# Case Study: Nanobody Variants Against Ribonuclease VapC

The target was Ribonuclease VapC.

Target sequence: MTVIVDAAPLVALGDARDPQHDAILGILEAEAGRLVVPAPVTAEVDHLLRRHGGPQAARRFLEDLVEARFDVPTLSRDEYEMALATHNKYADLDLGLADLSVVVLAYRYRTRRLLTFDDRHFRTVEPLQGGTFSLFPADA

Starting nanobody (VHH), numbered sequentially along the chain: EVQLVESGGGLVQAGGSLRLSCAASGSIFRGNSMGWYRQAPGKQRVVVASITHRGTTNYSNSVKGRFTISRDNAKNTVYLQMNSLKPEDTAVYYCWLRPLLLPRYWGQGTQVTVSS

Here is the predicted structure of the unmutated complex.
Amino acid sequence: MTVIVDAAPLVALGDARDPQHDAILGILEAEAGRLVVPAPVTAEVDHLLRRHGGPQAARRFLEDLVEARFDVPTLSRDEYEMALATHNKYADLDLGLADLSVVVLAYRYRTRRLLTFDDRHFRTVEPLQGGTFSLFPADA
Amino acid sequence: EVQLVESGGGLVQAGGSLRLSCAASGSIFRGNSMGWYRQAPGKQRVVVASITHRGTTNYSNSVKGRFTISRDNAKNTVYLQMNSLKPEDTAVYYCWLRPLLLPRYWGQGTQVTVSS
Repeated sequence: MTVIVDAAPLVALGDARDPQHDAILGILEAEAGRLVVPAPVTAEVDHLLRRHGGPQAARRFLEDLVEARFDVPTLSRDEYEMALATHNKYADLDLGLADLSVVVLAYRYRTRRLLTFDDRHFRTVEPLQGGTFSLFPADA
Repeated sequence: EVQLVESGGGLVQAGGSLRLSCAASGSIFRGNSMGWYRQAPGKQRVVVASITHRGTTNYSNSVKGRFTISRDNAKNTVYLQMNSLKPEDTAVYYCWLRPLLLPRYWGQGTQVTVSS
């Protein structure tokens, strides 16, 4: 099963003392499928891992990218159009590019499964293919 | 927590072969890499070989062509086939596992002694 991954859960996974660490680890142990980290999200992951865990934590993330432990897609031009349309539809939420890339890539990968702590945004935003997102670890 | 159980070390004559195994148990995310370091007496611990979850391997120059690393992902077990052993290969061999985003776990080591 494919899961689109937001920054905060990856940061929590990289810190064994984070209160959500074990919940994220449990999801990943149960999930045998593809982990998709939008390219716009990777810069945020690097920044936060470095801030909370120092340069060694950020280096481990870079090593994981080199080893292809995640799929790290970019958006096509047509997908940026979809992101802009989504931003405008939910203008009051002021969704950033990272959040928009999660929504658009969920559509590309035909999944409603997100690894995120952002219940406020992703309970409100509808998947482009319809239905509702499944937000892990909360919905597990 | 992850526990690593090593086996296959021992005494062997130069030119001989050994096969090391290391089985990982506990809370393991499947996207891990595994490998081996060794430490000769009075020396620093140095890399021997590594293998990613997808099977990409890397070897130190001193063992290339003589050692082969492999893994069984279903068992979270890594193997090191050591052929054409030399006295210079005498060391404690440490298995390691690196989970996604986290520091490595280390085994306790297994002694390999190559007599001339």

Every structure and binding effect described here was computed, by scoring interfaces that a model had generated; nothing was measured.

## 1. S33Q

The first variant carried one mutation in CDR1, S33Q, and scored level with the starting design, which remained the reference. The binder's Ser33 had made only marginal contact with the target's Glu67 and Arg69. Gln33 reached further, hydrogen bonding to Glu67 and packing against it. Elsewhere, however, the binder's Phe29 lost its packing on Leu35, and Thr52 lost its packing on Glu67. The longer polar side chain suited Glu67, but these losses may have offset the gain.

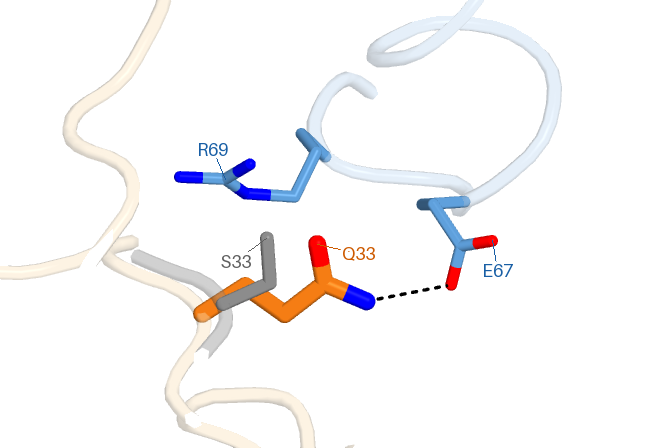
Close-up of S33Q, with the old side chain in gray, the new one in orange, and the target's Glu67 and Arg69 in blue. Only one of the repeated predictions is pictured each time, with dashes for its possible hydrogen bonds; the text follows the consensus of the predictions, so the two can differ.

## 2. S27T, L100G and L101N

This variant combined S27T in CDR1 with L100G and L101N in CDR3. It scored far below the reference, which was kept. Ser27 had sat at the edge of the interface, near the target's Leu25 and Glu29. Leu100 had packed on Leu13, Asp64, Arg69 and Phe70, while Leu101 had packed on Leu10, Leu13, Gly14 and Phe61, its backbone hydrogen bonding to Arg60 and Asp64. The model offered no dependable placement for the three new residues, so their contacts cannot be read. Losing two hydrophobic side chains from a largely hydrophobic patch probably hurt, but the mutations were not separated.

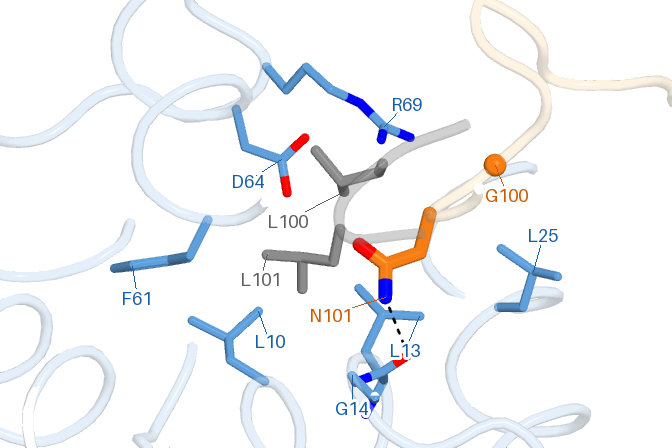
Close-up of L100G and L101N, with the target's Leu10, Leu13, Gly14, Leu25, Phe61, Asp64 and Arg69.

## 3. G31N, H53D and L100I

Three mutations were made together: G31N in CDR1, H53D in CDR2 and L100I in CDR3. The variant was expected to enhance affinity and became the new reference, carrying all three forward. Asn31 kept the backbone hydrogen bond to the target's Arg69 that Gly31 had made. His53 had held no steady contact; Asp53 came marginally close to Arg69. Ile100 still packed on Arg69 and Phe70, but no longer on Leu13 or Asp64. An acidic residue near Arg69 is a plausible benefit, though the credit cannot be divided among the three. The contact count does not explain the gain, since Phe29, Thr52 and Leu102 each lost some packing and only Phe29 found a new partner, Glu29.

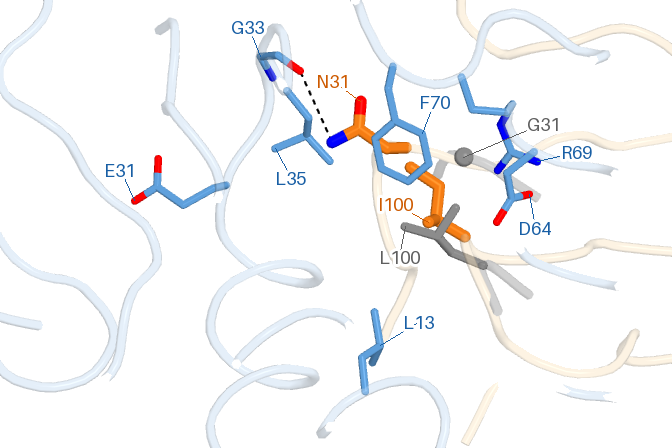
Close-up of G31N and L100I, with the target's Leu13, Glu31, Gly33, Leu35, Asp64, Arg69 and Phe70.

## 4. F29K

A single CDR1 mutation, F29K, was predicted to strengthen binding, and Lys29 was carried into the new reference. Phe29 had packed on the target's Glu29. Lys29 instead made a hydrogen bond to Glu29 through its backbone. Its neighbors also engaged: Arg30 hydrogen bonded to Glu29 through its backbone and to that residue's backbone through its side chain, while the side chain of Asn31 bonded to the backbone of Leu28. A positive charge near acidic Glu29 is probably more favorable than an aromatic ring, although no salt bridge was modeled between them.

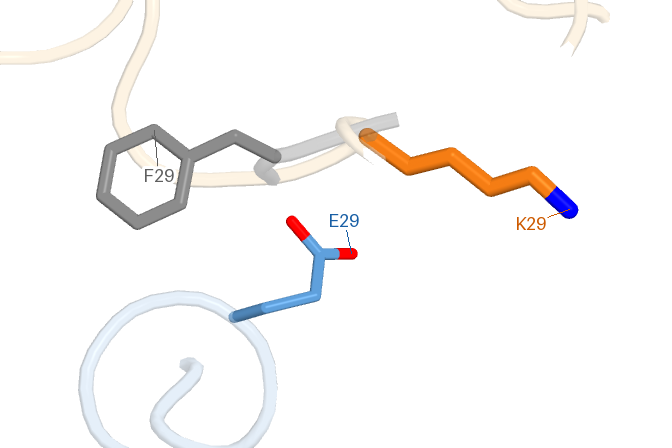
Close-up of F29K, with the old binder laid onto the new pose and the target's Glu29 shown.

## 5. T56N

With T56N, in CDR2, the score was essentially unchanged, and the reference stood. Thr56 had only grazed the target's Glu67; Asn56 made similarly light contact with Glu67 and Ala68. The binder's Arg54 lost a side-chain hydrogen bond to the backbone of Ala32. The near-neutral result probably reflects how little this position touched the target with either side chain.

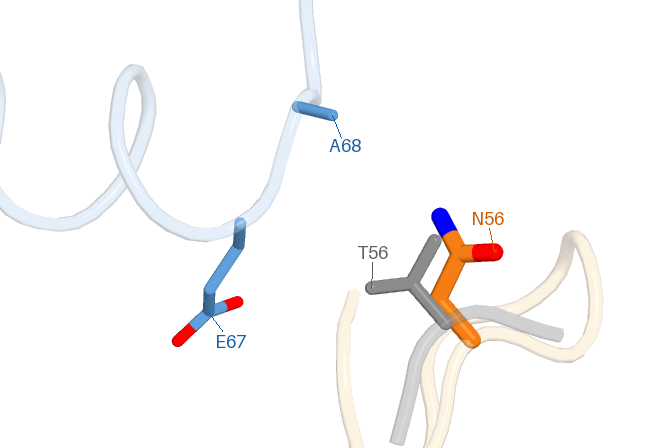
Close-up of T56N, with the target's Glu67 and Ala68.

## 6. D53L

The CDR2 mutation D53L was predicted to weaken binding by a large margin, so Asp53 was retained in the reference. In that design, Asp53 formed a salt bridge with the target's Arg69, whereas Leu53 found no steady partner. Ser33 gained a hydrogen bond to Arg69 and packed on it, but Lys29 lost its backbone hydrogen bond to Glu29, and the side chain of Asn31 lost its bonds to the backbones of Leu28 and Glu31. A likely reason for the drop is that leucine has no charge with which to pair with Arg69.

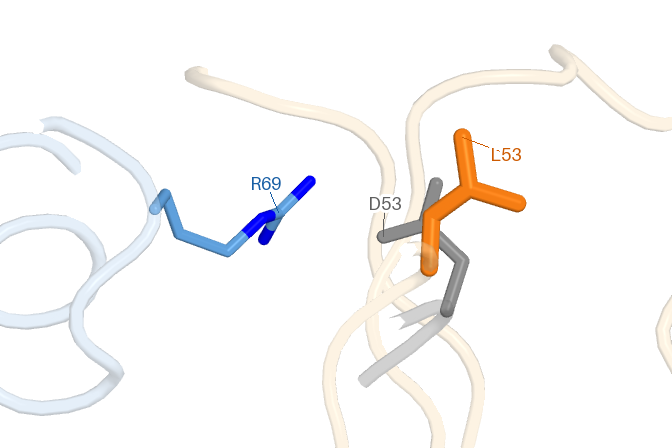
Close-up of D53L, with the target's Arg69.

## 7. R98H

R98H, in CDR3, proved inferior by the score, and the reference kept its arginine. Arg98 had formed salt bridges with three acidic target residues, Glu63, Asp64 and Glu67. His98 still packed on all three and hydrogen bonded to Glu67, but the salt bridges were gone. Trp96, Asn31 and Ile100 each gained a packing contact, while Lys29 and Asn31 lost hydrogen bonds at the edge of the interface. Histidine is smaller and carries at most a partial positive charge near neutral pH, so it was probably a weaker match for this acidic cluster.

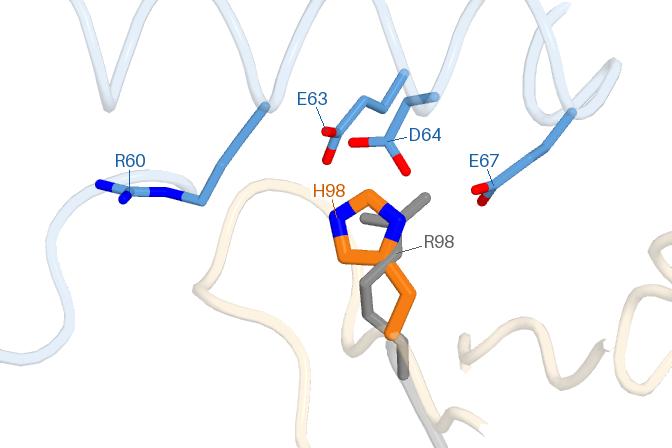
Close-up of R98H, with the target's Arg60, Glu63, Asp64 and Glu67.

## 8. S33H, L101F and R104N

This variant joined S33H in CDR1 to L101F and R104N in CDR3. It scored far below the reference, which did not change. Ser33 had hydrogen bonded to the target's Glu67, and Arg104 had lightly touched Glu63. Leu101 had packed on Leu10, Leu13 and Phe61, with backbone hydrogen bonds to Arg60 and Asp64. None of the replacements was placed reliably. Phenylalanine is also hydrophobic, so its greater size may have been the difficulty at position 101, but any of the three mutations could have contributed.

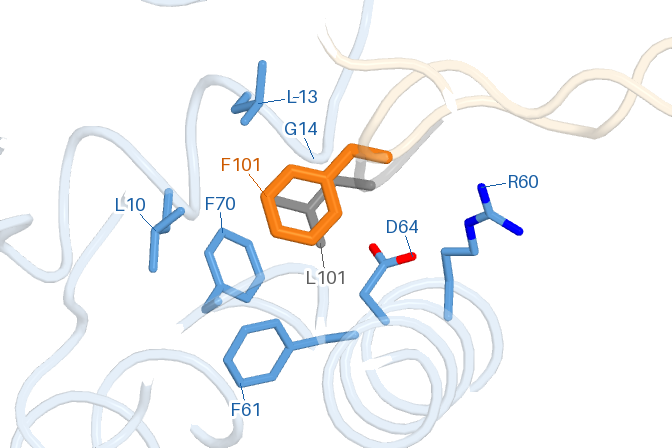
Close-up of L101F, with the target's Leu10, Leu13, Gly14, Arg60, Phe61, Asp64 and Phe70.

## 9. S27K, D53M and R98Y

One mutation from each binding loop was combined here: S27K, D53M and R98Y. Together they were expected to reduce affinity, and the reference was kept. Lys27 gained a salt bridge with the target's Asp22 and packed on Leu25. Met53, however, lost the salt bridge that Asp53 had made with Arg69. Tyr98 packed on Arg60 and Glu63 and hydrogen bonded to Glu63, but could not replace the salt bridges of Arg98 with Glu63, Asp64 and Glu67. The loss of charged pairs at positions 53 and 98 probably outweighed the new one at 27, though their shares remain unknown.

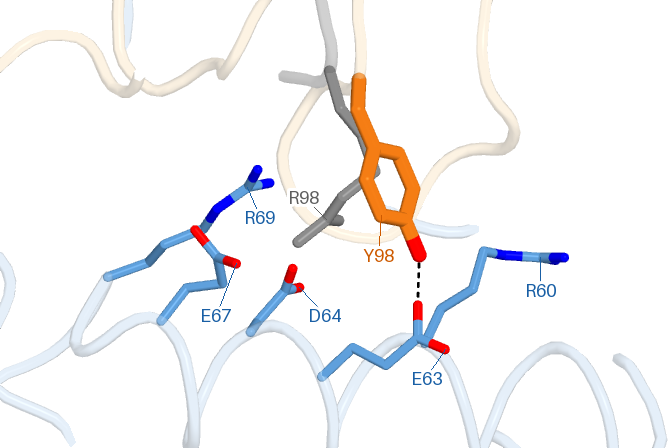
Close-up of R98Y, with the target's Arg60, Glu63, Asp64, Glu67 and Arg69.

## 10. L101D

L101D, tested alone in CDR3, fell far below the reference, and Leu101 stayed. That leucine had packed on the target's Leu10, Leu13 and Phe61, while its backbone hydrogen bonded to Arg60 and Asp64. Asp101 had no trustworthy modeled position. A negative charge is poorly suited to hydrophobic surroundings, and nearby Asp64 would probably have made it less welcome still.

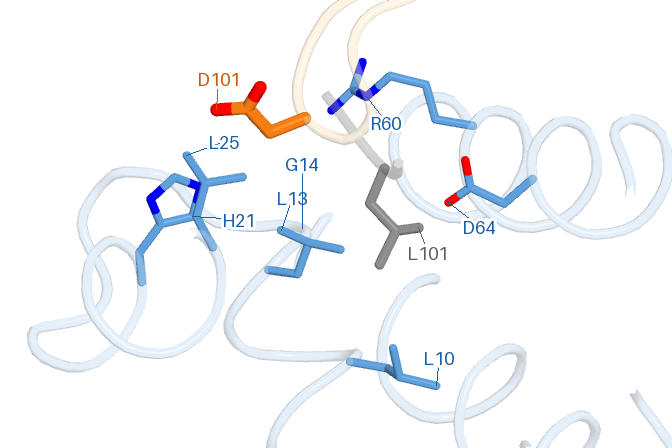
Close-up of L101D, with the target's Leu10, Leu13, Gly14, His21, Leu25, Arg60 and Asp64.

## 11. I100W

The CDR3 mutation I100W was predicted to weaken binding greatly; the reference was unchanged. Ile100 had packed on the target's Arg69 and Phe70. Trp100 kept both contacts and added Leu13, Leu28 and Leu35, so its own packing does not explain the result. Meanwhile, Lys29 lost its backbone hydrogen bond to Glu29, Arg30 its packing on Ala32, and Asn31 its side-chain bond to the backbone of Leu28. The bulk of tryptophan may have disturbed these CDR1 contacts.

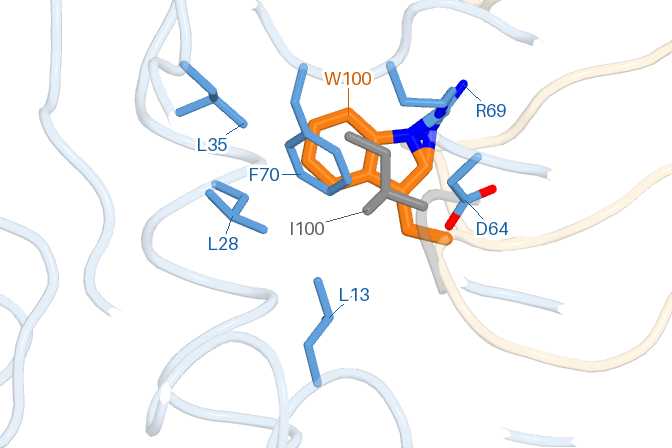
Close-up of I100W, with the target's Leu13, Leu28, Leu35, Asp64, Arg69 and Phe70.

## 12. I100H

I100H, at the same CDR3 position, also scored far below the reference, so Ile100 remained. His100 packed on the same two target residues as isoleucine, Arg69 and Phe70. Ser33 and Thr52 gained contacts with Arg69 and Glu67 respectively, but Lys29 and Arg30 lost their backbone hydrogen bonds to Glu29. Those changes hardly account for so large a drop. Histidine's polarity may have suited this spot less well than an aliphatic side chain.

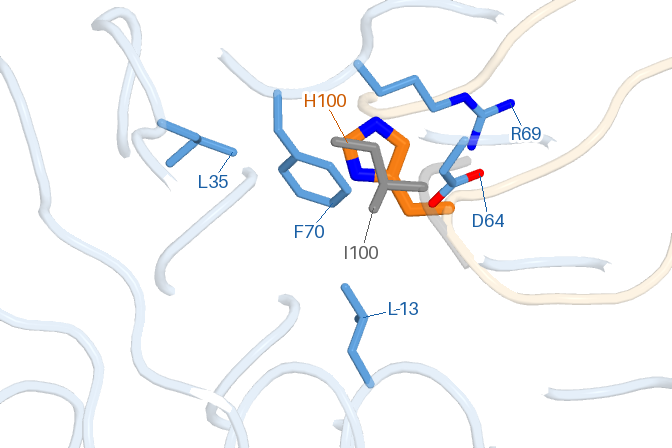
Close-up of I100H, with the target's Leu13, Leu35, Asp64, Arg69 and Phe70.

## 13. R30N, R98H and L101H

R30N in CDR1 was combined with R98H and L101H in CDR3. The variant was far inferior by the score, leaving the reference in place. Arg30 had packed on the target's Glu29 and Ala32 and hydrogen bonded to Glu29 through both its backbone and its side chain. Arg98 had supplied the salt bridges to the acidic cluster, and Leu101 the packing on Leu10, Leu13 and Phe61. The new residues could not be placed with confidence. R98H alone had cost less, so the other two mutations probably added to the damage, in unknown proportion.

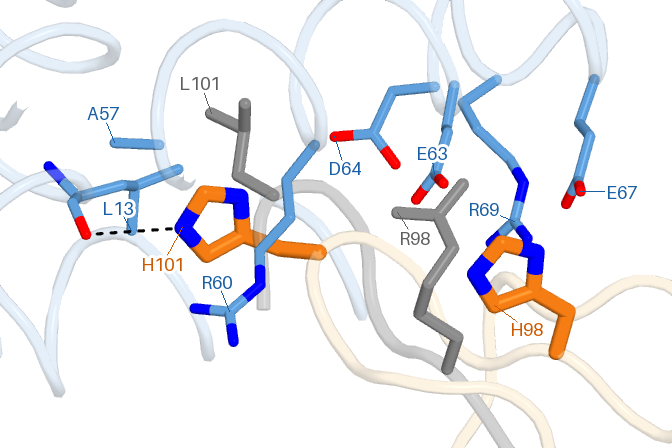
Close-up of R98H and L101H, with the target's Leu13, Ala57, Arg60, Glu63, Asp64, Glu67 and Arg69.

## 14. N58I

N58I, a single CDR2 mutation, scored above the reference and was carried forward into a new one. Asn58 had made no steady contact with the target, whereas Ile58 packed on Glu67. Ile28 now packed on Glu29, and Arg69 received hydrogen bonds from Ser33 and from the backbone of Arg98. In exchange, the backbone bond from Asn32 to Arg69 and the salt bridge between Asp53 and Arg69 disappeared. The larger aliphatic side chain probably helped by filling space that asparagine had left unused.

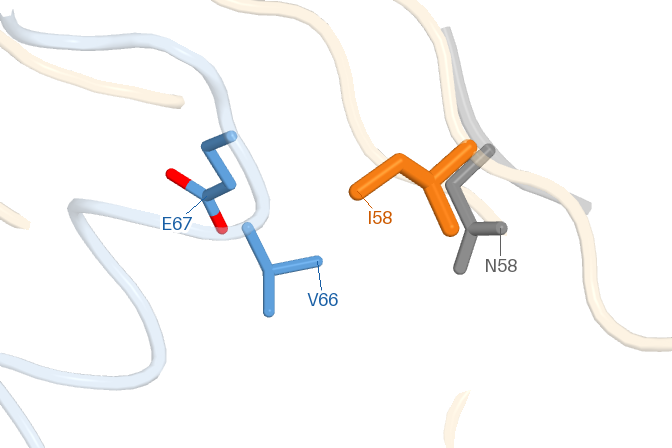
Close-up of N58I, with the target's Val66 and Glu67.

## 15. R30G

In CDR1, R30G was expected to reduce affinity sharply, and Arg30 was kept in the reference. Gly30 preserved the backbone hydrogen bond to the target's Glu29. What vanished were the arginine side chain's hydrogen bonds to the backbones of Glu29 and Ala30 and its packing on Glu29 and Ala32. Glycine has no side chain to replace them, which probably accounts for much of the loss.

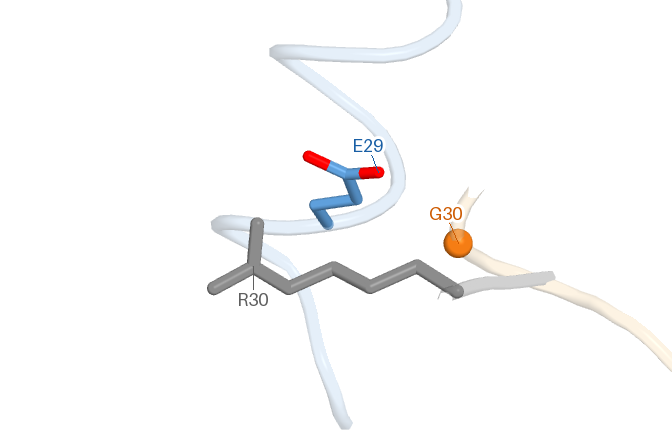
Close-up of R30G, with the old binder laid onto the new pose and the target's Glu29 shown.

## 16. R98G

R98G, in CDR3, dropped far below the reference, which again retained Arg98. The arginine had formed salt bridges with the target's Glu63, Asp64 and Glu67, and its backbone had hydrogen bonded to Arg69, despite the similar charge of that neighbor. Gly98 was not placed reliably. The likeliest reason is that glycine left the acidic cluster without a positive partner.

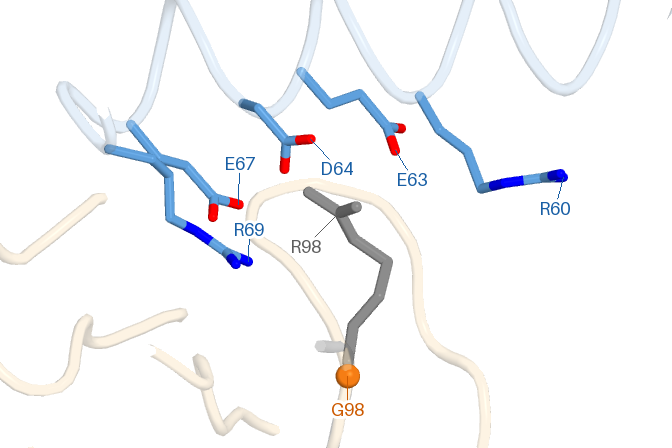
Close-up of R98G, with the variant laid onto the earlier design's pose and the target's Arg60, Glu63, Asp64, Glu67 and Arg69 shown.

## 17. S27R, R98P and L101H

This variant paired S27R in CDR1 with R98P and L101H in CDR3. Its score was far lower, and the reference held. Ser27 had barely met the target's Glu29, so most of the contacts at stake were the salt bridges of Arg98 and the packing of Leu101 on Leu10, Leu13 and Phe61. No replacement had a dependable pose. Losing the charge at 98 and the hydrophobic side chain at 101 would both be expected to hurt, but their effects were not separated.

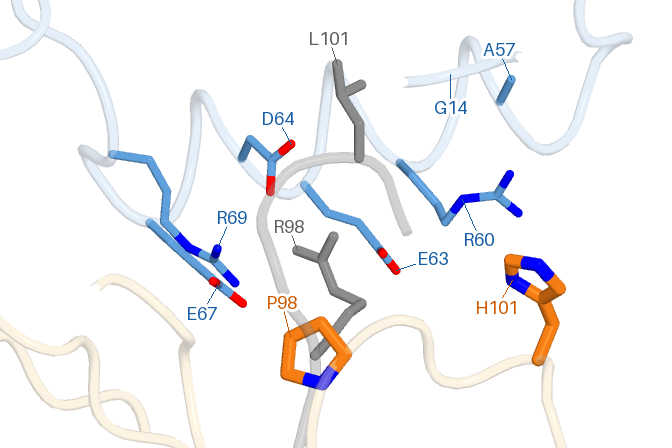
Close-up of R98P and L101H, with the variant laid onto the earlier design's pose and the target's Gly14, Ala57, Arg60, Glu63, Asp64, Glu67 and Arg69 shown.

## 18. N31W, I58R and L101Y

N31W, I58R and L101Y changed one residue in each binding loop. The variant was predicted to bind much more weakly, and the reference was not replaced. Trp31 packed on the target's Leu28, Leu35 and Arg69, but gave up the side-chain hydrogen bonds of Asn31 to the backbones of Leu28 and Glu31. Arg58 exchanged packing on Glu67 for contacts with Val66. Tyr101 packed widely, including on Leu10, Leu13 and Phe61, but lost the backbone bond to Arg60. So many surviving contacts do not explain the size of the drop; the added bulk at 31 and 101 may have fitted poorly.

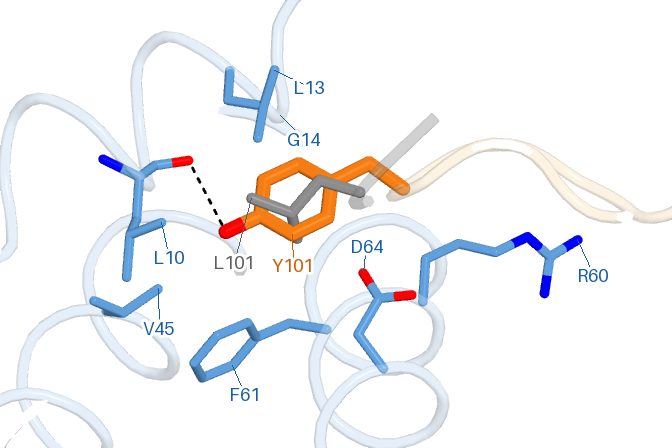
Close-up of L101Y, with the target's Leu10, Leu13, Gly14, Val45, Arg60, Phe61 and Asp64.

## The final design

The best design overall was the variant that introduced N58I. Relative to the start, it carried F29K, G31N, H53D, N58I and L100I, and it was predicted to bind far more strongly.

Final nanobody sequence: EVQLVESGGGLVQAGGSLRLSCAASGSIKRNNSMGWYRQAPGKQRVVVASITDRGTTIYSNSVKGRFTISRDNAKNTVYLQMNSLKPEDTAVYYCWLRPILLPRYWGQGTQVTVSS

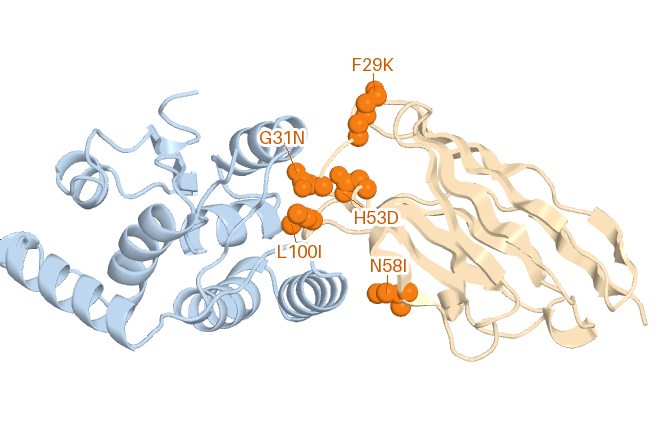
The whole final complex, with the target in pale blue, the binder in pale orange, and the side chains that differ from the start as orange spheres.

## What this target favored in a binder

The predictions favored a positive charge at binder position 98, facing the target's Glu63, Asp64 and Glu67. Arginine outscored histidine and glycine in single mutations, and tyrosine and proline in combinations.

Position 101 favored leucine, set among Leu10, Leu13 and Phe61. Aspartate alone was very costly; asparagine, phenylalanine, histidine and tyrosine also accompanied losses, but only in combinations. At position 100, beside Arg69 and Phe70, isoleucine was far better than tryptophan or histidine. Its advantage over leucine was never isolated.

Along the target's Glu29 edge, lysine was favored over phenylalanine at 29, and arginine over glycine at 30. Asparagine at 31 arrived as part of a successful combination, so its own value remains uncertain.

In CDR2, isoleucine at 58 improved on asparagine by packing on Glu67. Aspartate at 53 was much better than leucine, yet its salt bridge with Arg69 was absent from the final model, so the reason is less secure. Positions 33 and 56 tolerated the single polar substitutions tried there.

The predictions therefore advised against removing the positive charge at 98, placing an acidic residue at 101, or replacing the aliphatic side chain at 100 with a bulky or polar ring. They also cautioned against counting contacts alone: tryptophan at 100 touched more of the target and still scored far worse.